Swapping side chains on a nanobody against profilin

The target is profilin from parrots (Psittacidae).

Target sequence: MDYWKQYINSILVDRIVEDVAIVGLSDNKCVWAAKPGGLLAAISPQEVGLITGQDRKMFLLTGITIAGKKCSVIRDNLLVDEDNVMDVRSKGNDSRSICIGKTPRALIFLMGKKGVHGGALNQKVHDMIVGMKV

Starting nanobody, numbered sequentially along the chain: EVQLVESGGGLVQAGGSLRLSCAASGFTVSRYIMYWYRQAPGKQRVVVASISISGSTAYSNSVKGRFTISRDNAKNTVYLQMNSLKPEDTAVYYCARANFRGEEVEWHWGQGTQVTVSS

Predicted starting complex, target first:
């Protein structure tokens, strides 16, 4: 039985969630689990490296890329221990809120359905971070 | 060790109600996302409802508006209030918690409680 599949499905049952991926922070930075056929399954190791990089000011000016999709950075506390969350919004006609959470071993990427405000995603990602640490 | 014990299942007529309980030991339910899953005969186990650490709830489309997940922290117990039951709700219902060990997920399940809805 694919235990990650059950976890991903449990996240996708929430009506505010469109897409989800869990990406490892190990040397290869590969996707551990994701919604099958979703955009976030295509997140690259290079994107993970940039997102977790120490130079945080660069992407406030230029944005970031998630699975090839350009995003504006709304708020970045990803590397702030008391928060560990970064809020972004994808650009283009079908703009979506995306919230990125960090645990010691992984990144959580959560994309909202159309019209879902980033604050709702932020709260869910905070709960997921706590759940994954224990 | 983590243990989850479901109770409250039984035979009920369509349109009726049941309340399932999940008594937890070995951990504090309010510190984890807690789930109800169900498994109908010949089908895969599927998520029905969840309650987050903050108390936010989520439901599958098939049960939304009819089922309510809740918890009682003093009793370390999670509940599933099931109203307006339909024959298609017939299943074994499982309480669950995920445990993350390294890069792997381990699920903790109860023994399940049978719910049978007659027409």
């Amino acid at each position: 039985m694919d235990y990650w599949k059950q976890y991903i499905n449990s996240i996708l049952v929430d009506r505010i969630v469109e897409d989800v991926a869990i990406v490892g922070l190990s040397d290869n930075k590969c996707v551990w689990a994701a919604k099958p056929g979703g955009l976030l399954a295509a997140i690259s190791p290079q994107e993970v490296g940039l997102i977790t990089g120490q130079d945080r000011k660069m992407f406030l000016l230029t944005g970031i890329t998630i699975a090839g999709k350009k995003c504006s950075v709304i708020r970045d506390n990803l590397l702030v221990d008391e928060d560990n969350v970064m809020d972004v919004r994808s650009k283009g006609n079908d703009s979506r809120s995306i919230c990125i959470g960090k645990t010691p071993r992984a990144l959580i990427f959560l994309m909202g359905k159309k019209g879902v405000h980033g604050g709702a995603l932020n709260q869910k990602v905070h709960d997921m971070i706590v759940g994954m640490k224990v | 060790e983590v243990q989850l014990v479901e109770s409250g299942g039984g035979l009920v007529q369509a349109g009726g109600s049941l309340r399932l309980s999940c008594a937890a030991s070995g951990f504090t339910v309010s510190r984890y996302i807690m789930y109800w899953y169900r498994q109908a005969p010949g089908k895969q186990r599927v998520v029905v409802a969840s309650i987050s650490i903050s108390g936010s709830t989520a439901y599958s489309n098939s049960v939304k508006g009819r089922f309510t997940i809740s918890r009682d922290n003093a009793k370390n117990t999670v509940y599933l209030q099931m109203n307006s039951l339909k024959p298609e709700d017939t299943a074994v219902y499982y309480c669950a918690r995920a445990n993350f060990r390294g890069e792997e997920v381990e699920w903790h399940w109860g023994q399940g409680t049978q719910v049978t809805v007659s027409s």

Every structure and binding effect described here is a computational prediction, and none has been measured in a laboratory.

Variant 1. Is the I53S version a better binder than the starting nanobody, our first template? Prediction: yes, it is the better binder. In the binder's CDR2 loop, I53 rests against target V130, whereas the smaller, polar serine only grazes target D127 and V130. Serine may be more comfortable beside an acidic residue, but the contacts alone do not explain the gain. This variant becomes the template.

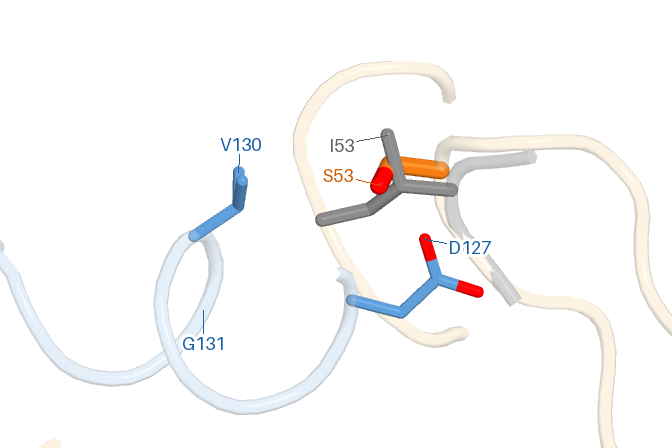
I53S beside target D127, V130 and G131, with the old side chain in gray, the new one in orange and target residues in blue. These views use one predicted model apiece and draw its polar contacts as dashes; some don't hold up in repeat predictions, and the text doesn't count them.

Variant 2. Would T57I, G102L and E103P together be a step backward? Prediction: no, a step forward. In CDR3, G102 hardly reaches the target, but leucine nestles against target W4, W32, R105 and M132 and makes a backbone hydrogen bond to R105. Proline at 103 keeps the glutamate's backbone hydrogen bond to target W4 and its contact with W32, while binder position 57 makes no lasting contact either way. Covering an aromatic patch and stiffening the loop are plausible benefits, though no single swap can take the credit. All three enter the template.

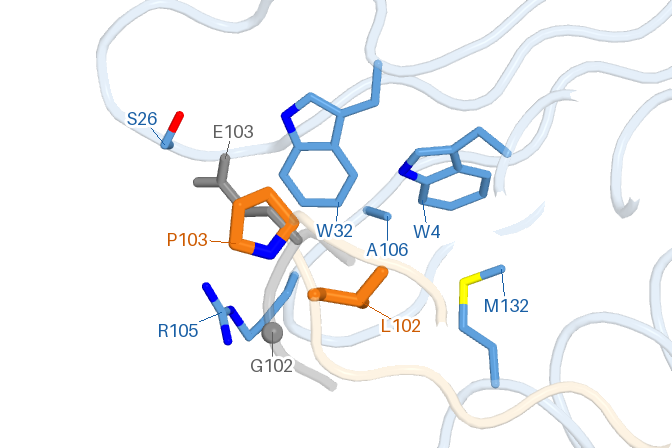
G102L and E103P with target W4, W32, R105 and M132.

Variant 3. Would F100N make the binder better? Prediction: probably not; it looks far worse. The binder's F100 lies against target W4, Y7, G131 and M132, a largely nonpolar surface well suited to a phenyl ring. With the small, polar asparagine there, the nanobody cannot be placed reliably on the target, which suggests that the ring is an anchor. The template keeps F100.

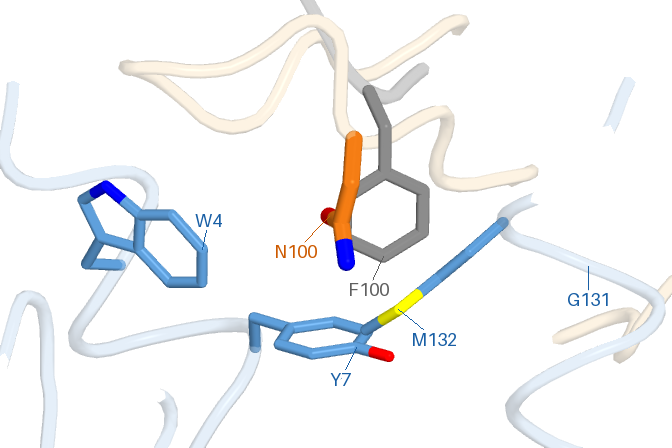
F100N among target W4, Y7, G131 and M132.

Variant 4. Do S54Y, A58H and W107L leave affinity intact? Prediction: no, affinity drops sharply. In the template, S54 hydrogen-bonds to target D127 and A58 touches target D14. The binder's W107 lies along target Y3, Q6 and Y7 and hydrogen-bonds to the Y3 backbone. The variant has no dependable bound structure, so crowding in CDR2 and loss of the tryptophan ring are only candidate explanations. The template is unchanged.

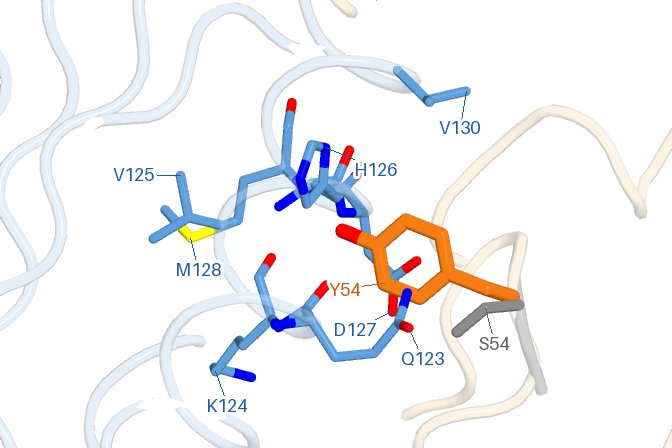
S54Y laid onto the template's pose, near target residues including Q123, D127 and V130.

Variant 5. Does the E104N version bind better than the template? Prediction: no, they are on par. Glutamate and asparagine both just brush target W4, so the negative charge at this CDR3 position seems to matter little. The swap is not kept.

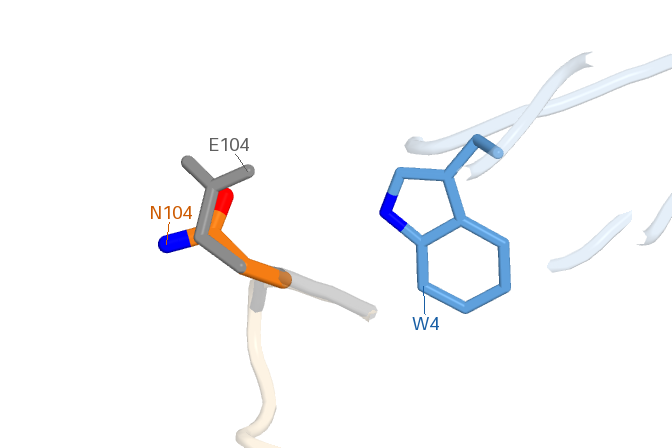
E104N next to target W4.

Variant 6. Would W107M set this binder back? Prediction: yes, binding worsens. Methionine still touches target Y3, but gives up the hydrogen bond to its backbone and the contacts with target Q6 and Y7. Binder A98 now meets target Y7, apparently without making up the difference. A flexible chain is probably a poor substitute for tryptophan's broad ring and NH donor, and W107 stays.

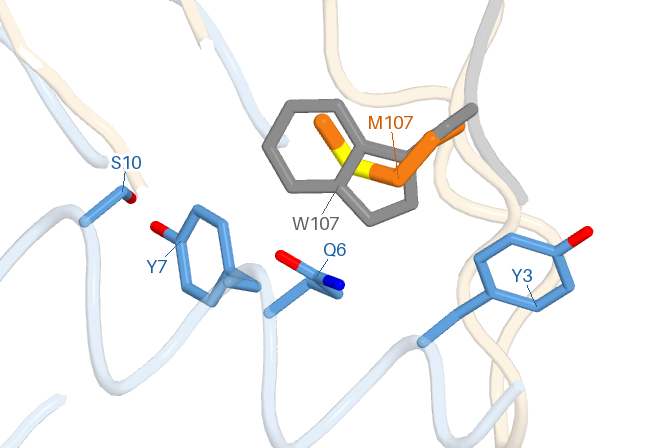
W107M alongside target Y3, Q6, Y7 and S10.

Variant 7. Would I33T, S56N and E104Y improve the binder? Prediction: probably, yes. Binder S56 only skims target Q123 and D127, while the longer asparagine forms a hydrogen bond with D127. In CDR1, threonine at 33 loses the isoleucine's contact with target M128. Binder position 104 still just brushes target W4, and L102 lets go of target M132. The new hydrogen bond is an appealing explanation, but its effect is not isolated. All three swaps join the template.

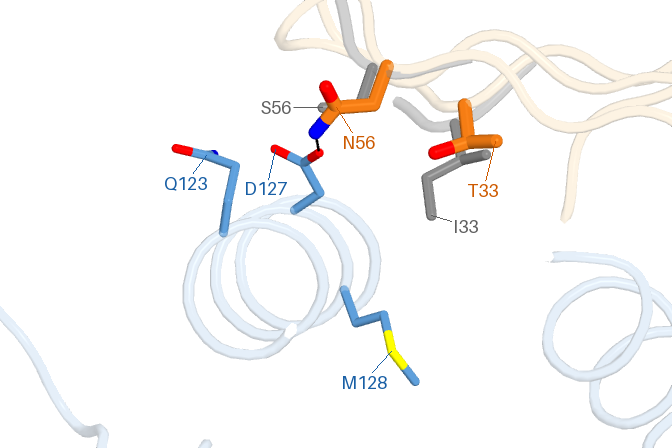
S56N and I33T with target Q123, D127 and M128.

Variant 8. Does affinity hold up under S54W, F100L and W107F? Prediction: no, it falls a long way. Tryptophan at 54 leans on target D127 without the serine's hydrogen bond, and leucine at 100 no longer reaches target W4. Phenylalanine at 107 keeps the same neighbors but has no NH to offer the backbone of target Y3. Binder V105 gains contact with target Y7, and binder W109 with target Y3, yet these seem poor compensation. None of the swaps is kept.

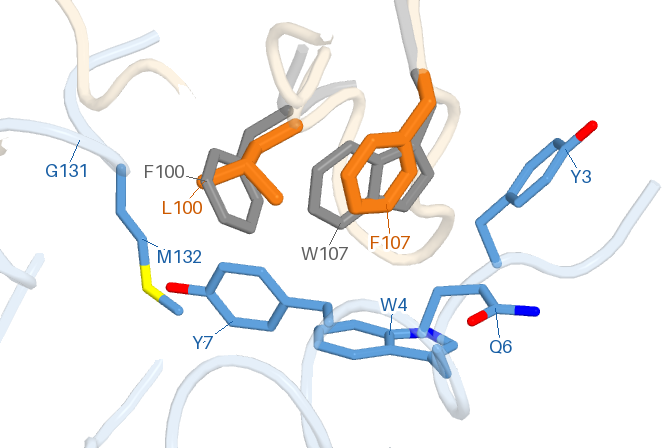
F100L and W107F with target Y3, W4, Q6, Y7, G131 and M132.

Variant 9. Is a version with S54W, A58H and L102Q a better binder than the template? Prediction: no, it is a much poorer one. The swaps remove the hydroxyl that bonds to target D127, add bulk beside target D14, and put a polar amide where leucine covers target W4, W32 and R105. Any of these could hurt, and no trustworthy model of the complex emerges to tell them apart. The template stands.

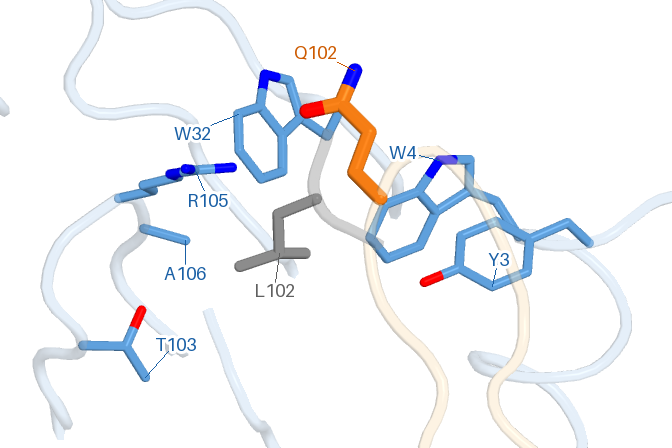
L102Q near target W4, W32, R105 and A106.

Variant 10. Would Y32V be a step backward? Prediction: no, more like standing still. The binder's Y32, in CDR1, rests on target V134, which valine scarcely reaches. Binder K64 also loses its contact with target R15. Neither contact seems to contribute much, and the template retains Y32.

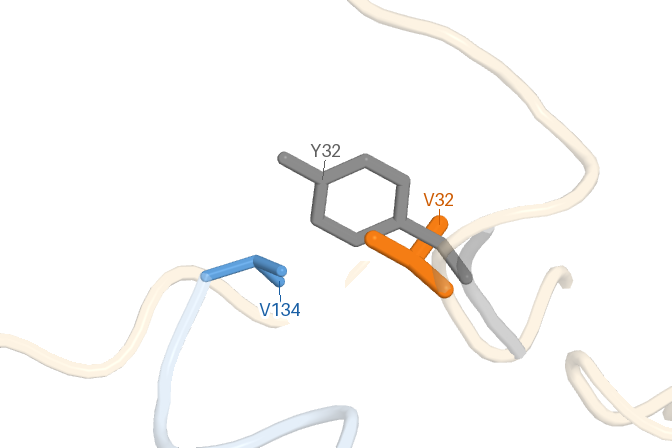
Binder swap Y32V beside target V134.

Variant 11. Would Y32W, S54N and F100I make the binder better? Prediction: probably not; it looks worse. Tryptophan at binder position 32 loses touch with target V134, while asparagine at 54 preserves the hydrogen bond to target D127. Isoleucine at 100 holds target Y7 and M132 but loses W4 and G131. That thinner coverage is a likely cost, despite new contacts from binder L102 to target A106 and binder Y104 to target Y3, though the other swaps may share the blame. All three are dropped.

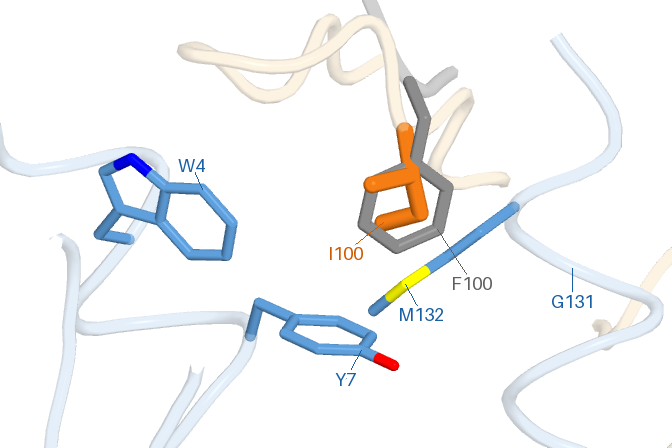
F100I among target W4, Y7, G131 and M132.

Variant 12. Does S54D leave affinity intact? Prediction: no, affinity drops. Serine's hydrogen bond to target D127 disappears, and a negative charge now sits close to that negative side chain. The lost bond and the repulsion probably both contribute. S54 remains in the template.

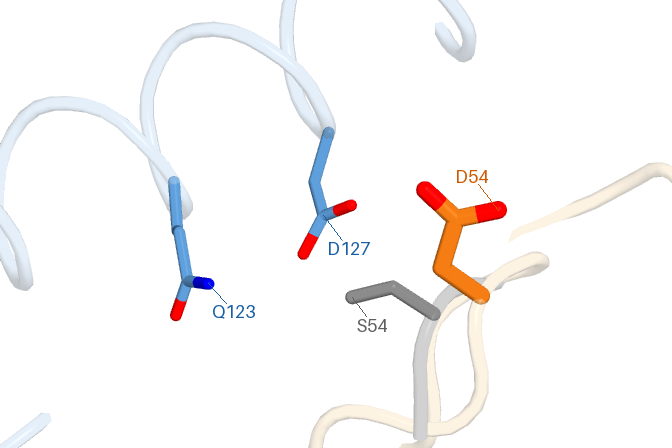
S54D near target Q123 and D127.

Variant 13. Is the Y32R version the better binder? Prediction: no, it is level with the template. Arginine gives up the tyrosine's contact with target V134 and finds no stable partner. As with valine, the result suggests that this contact is dispensable. The swap is not carried forward.

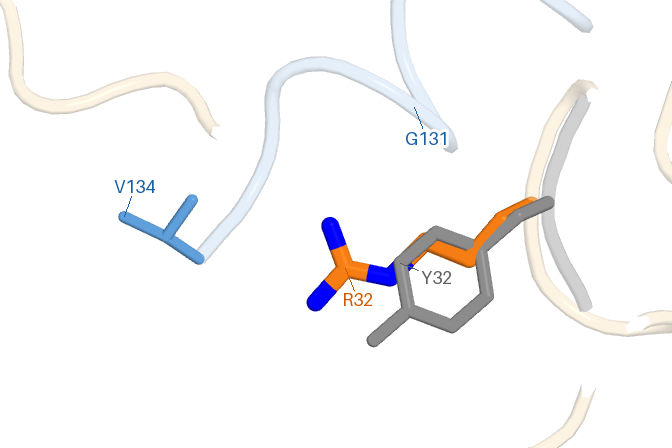
Binder swap Y32R with target G131 and V134.

Variant 14. Would S53H, Y104R and V105I cost the binder ground? Prediction: no, it stays about where it is. Histidine at 53 settles against target D127 and V130, and isoleucine at 105 adds target Y7 to the valine's contacts with Y3 and W4. Arginine at 104 only grazes target W4, as tyrosine does. Meanwhile, binder Y35 loses its hydrogen bond to target S10, so gains and losses may cancel. The template does not change.

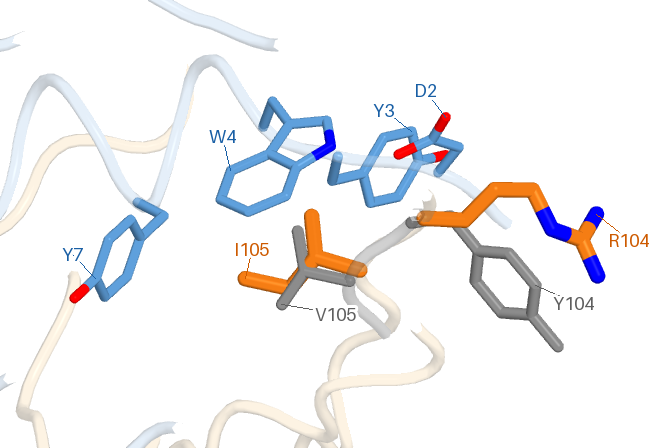
V105I and Y104R with target D2, Y3, W4 and Y7.

Variant 15. Would F100Y, Y104M and W107I help? Prediction: probably not; binding looks far worse. No convincing bound arrangement is found. Tyrosine adds a hydroxyl where binder F100 fits against target W4, Y7, G131 and M132, and isoleucine at 107 cannot reproduce the tryptophan's hydrogen bond to target Y3. Both are likelier culprits than the swap at the lightly engaged position 104, but their effects cannot be separated. The swaps are discarded.

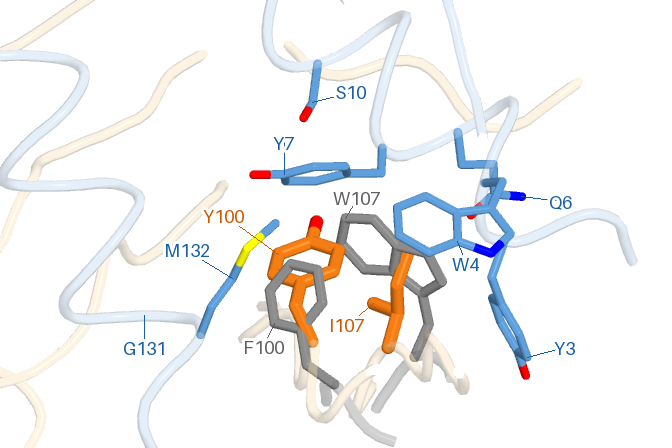
F100Y and W107I near target Y3, W4, Q6, Y7 and M132.

Variant 16. Is affinity preserved with Y35L, F100I and V105F? Prediction: no, it drops steeply. Leucine lacks the hydroxyl with which binder Y35 bonds to target S10, position 100 loses its ring, and a bulky ring replaces the valine against target Y3 and W4. The variant's position on the target is too uncertain to show which change matters most. The template stays as it is.

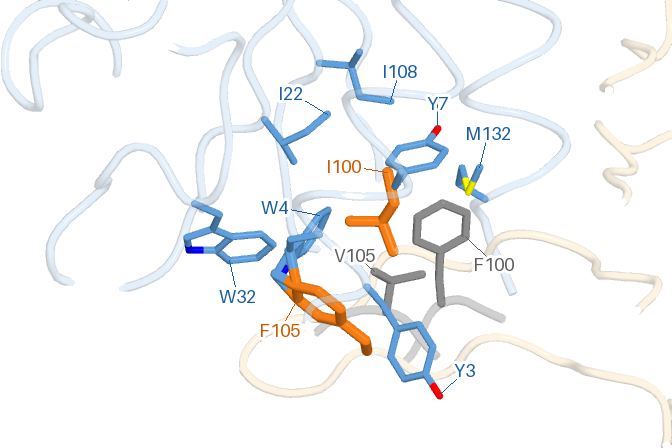
F100I and V105F with target Y3, W4, Y7, W32 and M132.

Variant 17. Does the F100R version outdo the template? Prediction: no, it is a far poorer binder. Arginine brings a charge to the largely nonpolar surface of target W4, Y7, G131 and M132, and no reliable complex results. Together with F100N, this suggests that the site disfavors polar side chains, short or long. F100 is retained.

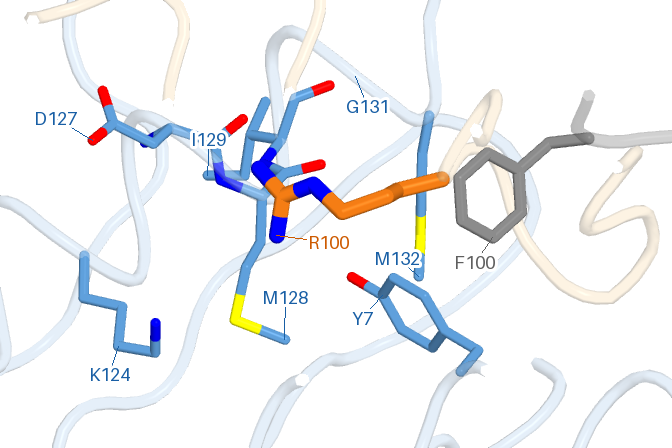
F100R laid onto the template's pose, near target Y7, D127, M128, G131 and M132.

Variant 18. Would P103V be a step backward? Prediction: yes, binding worsens greatly. Valine keeps both the backbone hydrogen bond to target W4 and the contact with target W32. The change shows up next door, where binder L102 no longer lies against target W4, W32 or R105. Proline's constrained backbone may hold the loop in a shape that presents the leucine to that patch. The template keeps P103.

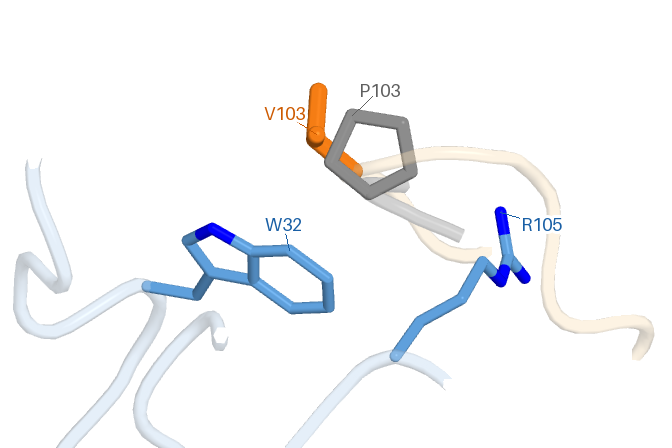
P103V beside target W32 and R105.

The best design overall is variant 7, which carries I33T, I53S, S56N, T57I, G102L, E103P and E104Y. It is predicted to bind far better than the starting nanobody, and its interface is modelled with confidence.

Final sequence: EVQLVESGGGLVQAGGSLRLSCAASGFTVSRYTMYWYRQAPGKQRVVVASISSSGNIAYSNSVKGRFTISRDNAKNTVYLQMNSLKPEDTAVYYCARANFRLPYVEWHWGQGTQVTVSS

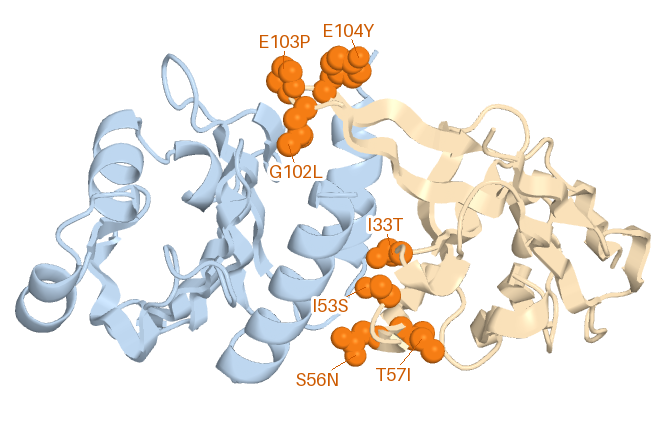
The final complex, with profilin in pale blue, the nanobody in pale orange and side chains that differ from the start as orange spheres.

What does this profilin want from a binder? The predictions favor a hydrophobic CDR3 spread over target Y3, W4, Y7 and W32. Single swaps support phenylalanine at binder position 100, proline at 103 and tryptophan at 107. Leucine at 102 appears to work with the proline, though that evidence is indirect, and valine at 105 completes the patch.

Around target D127, the predictions favor small, neutral hydrogen-bond donors, supplied by binder S52, S54 and N56. In the modelled interface, binder Y35 and Y37 also bond to target S10 and the Q6 backbone, while binder V47 rests against target S10 and V13. Binder positions 32 and 104 look tolerant of change.

The predictions disfavor a polar or charged side chain at binder position 100, valine at 103, loss of the tryptophan at 107 and an acid at 54. Bulky rings at 54 or 58 and other hydrophobic residues at 100 also deserve caution, although they appear only alongside other swaps.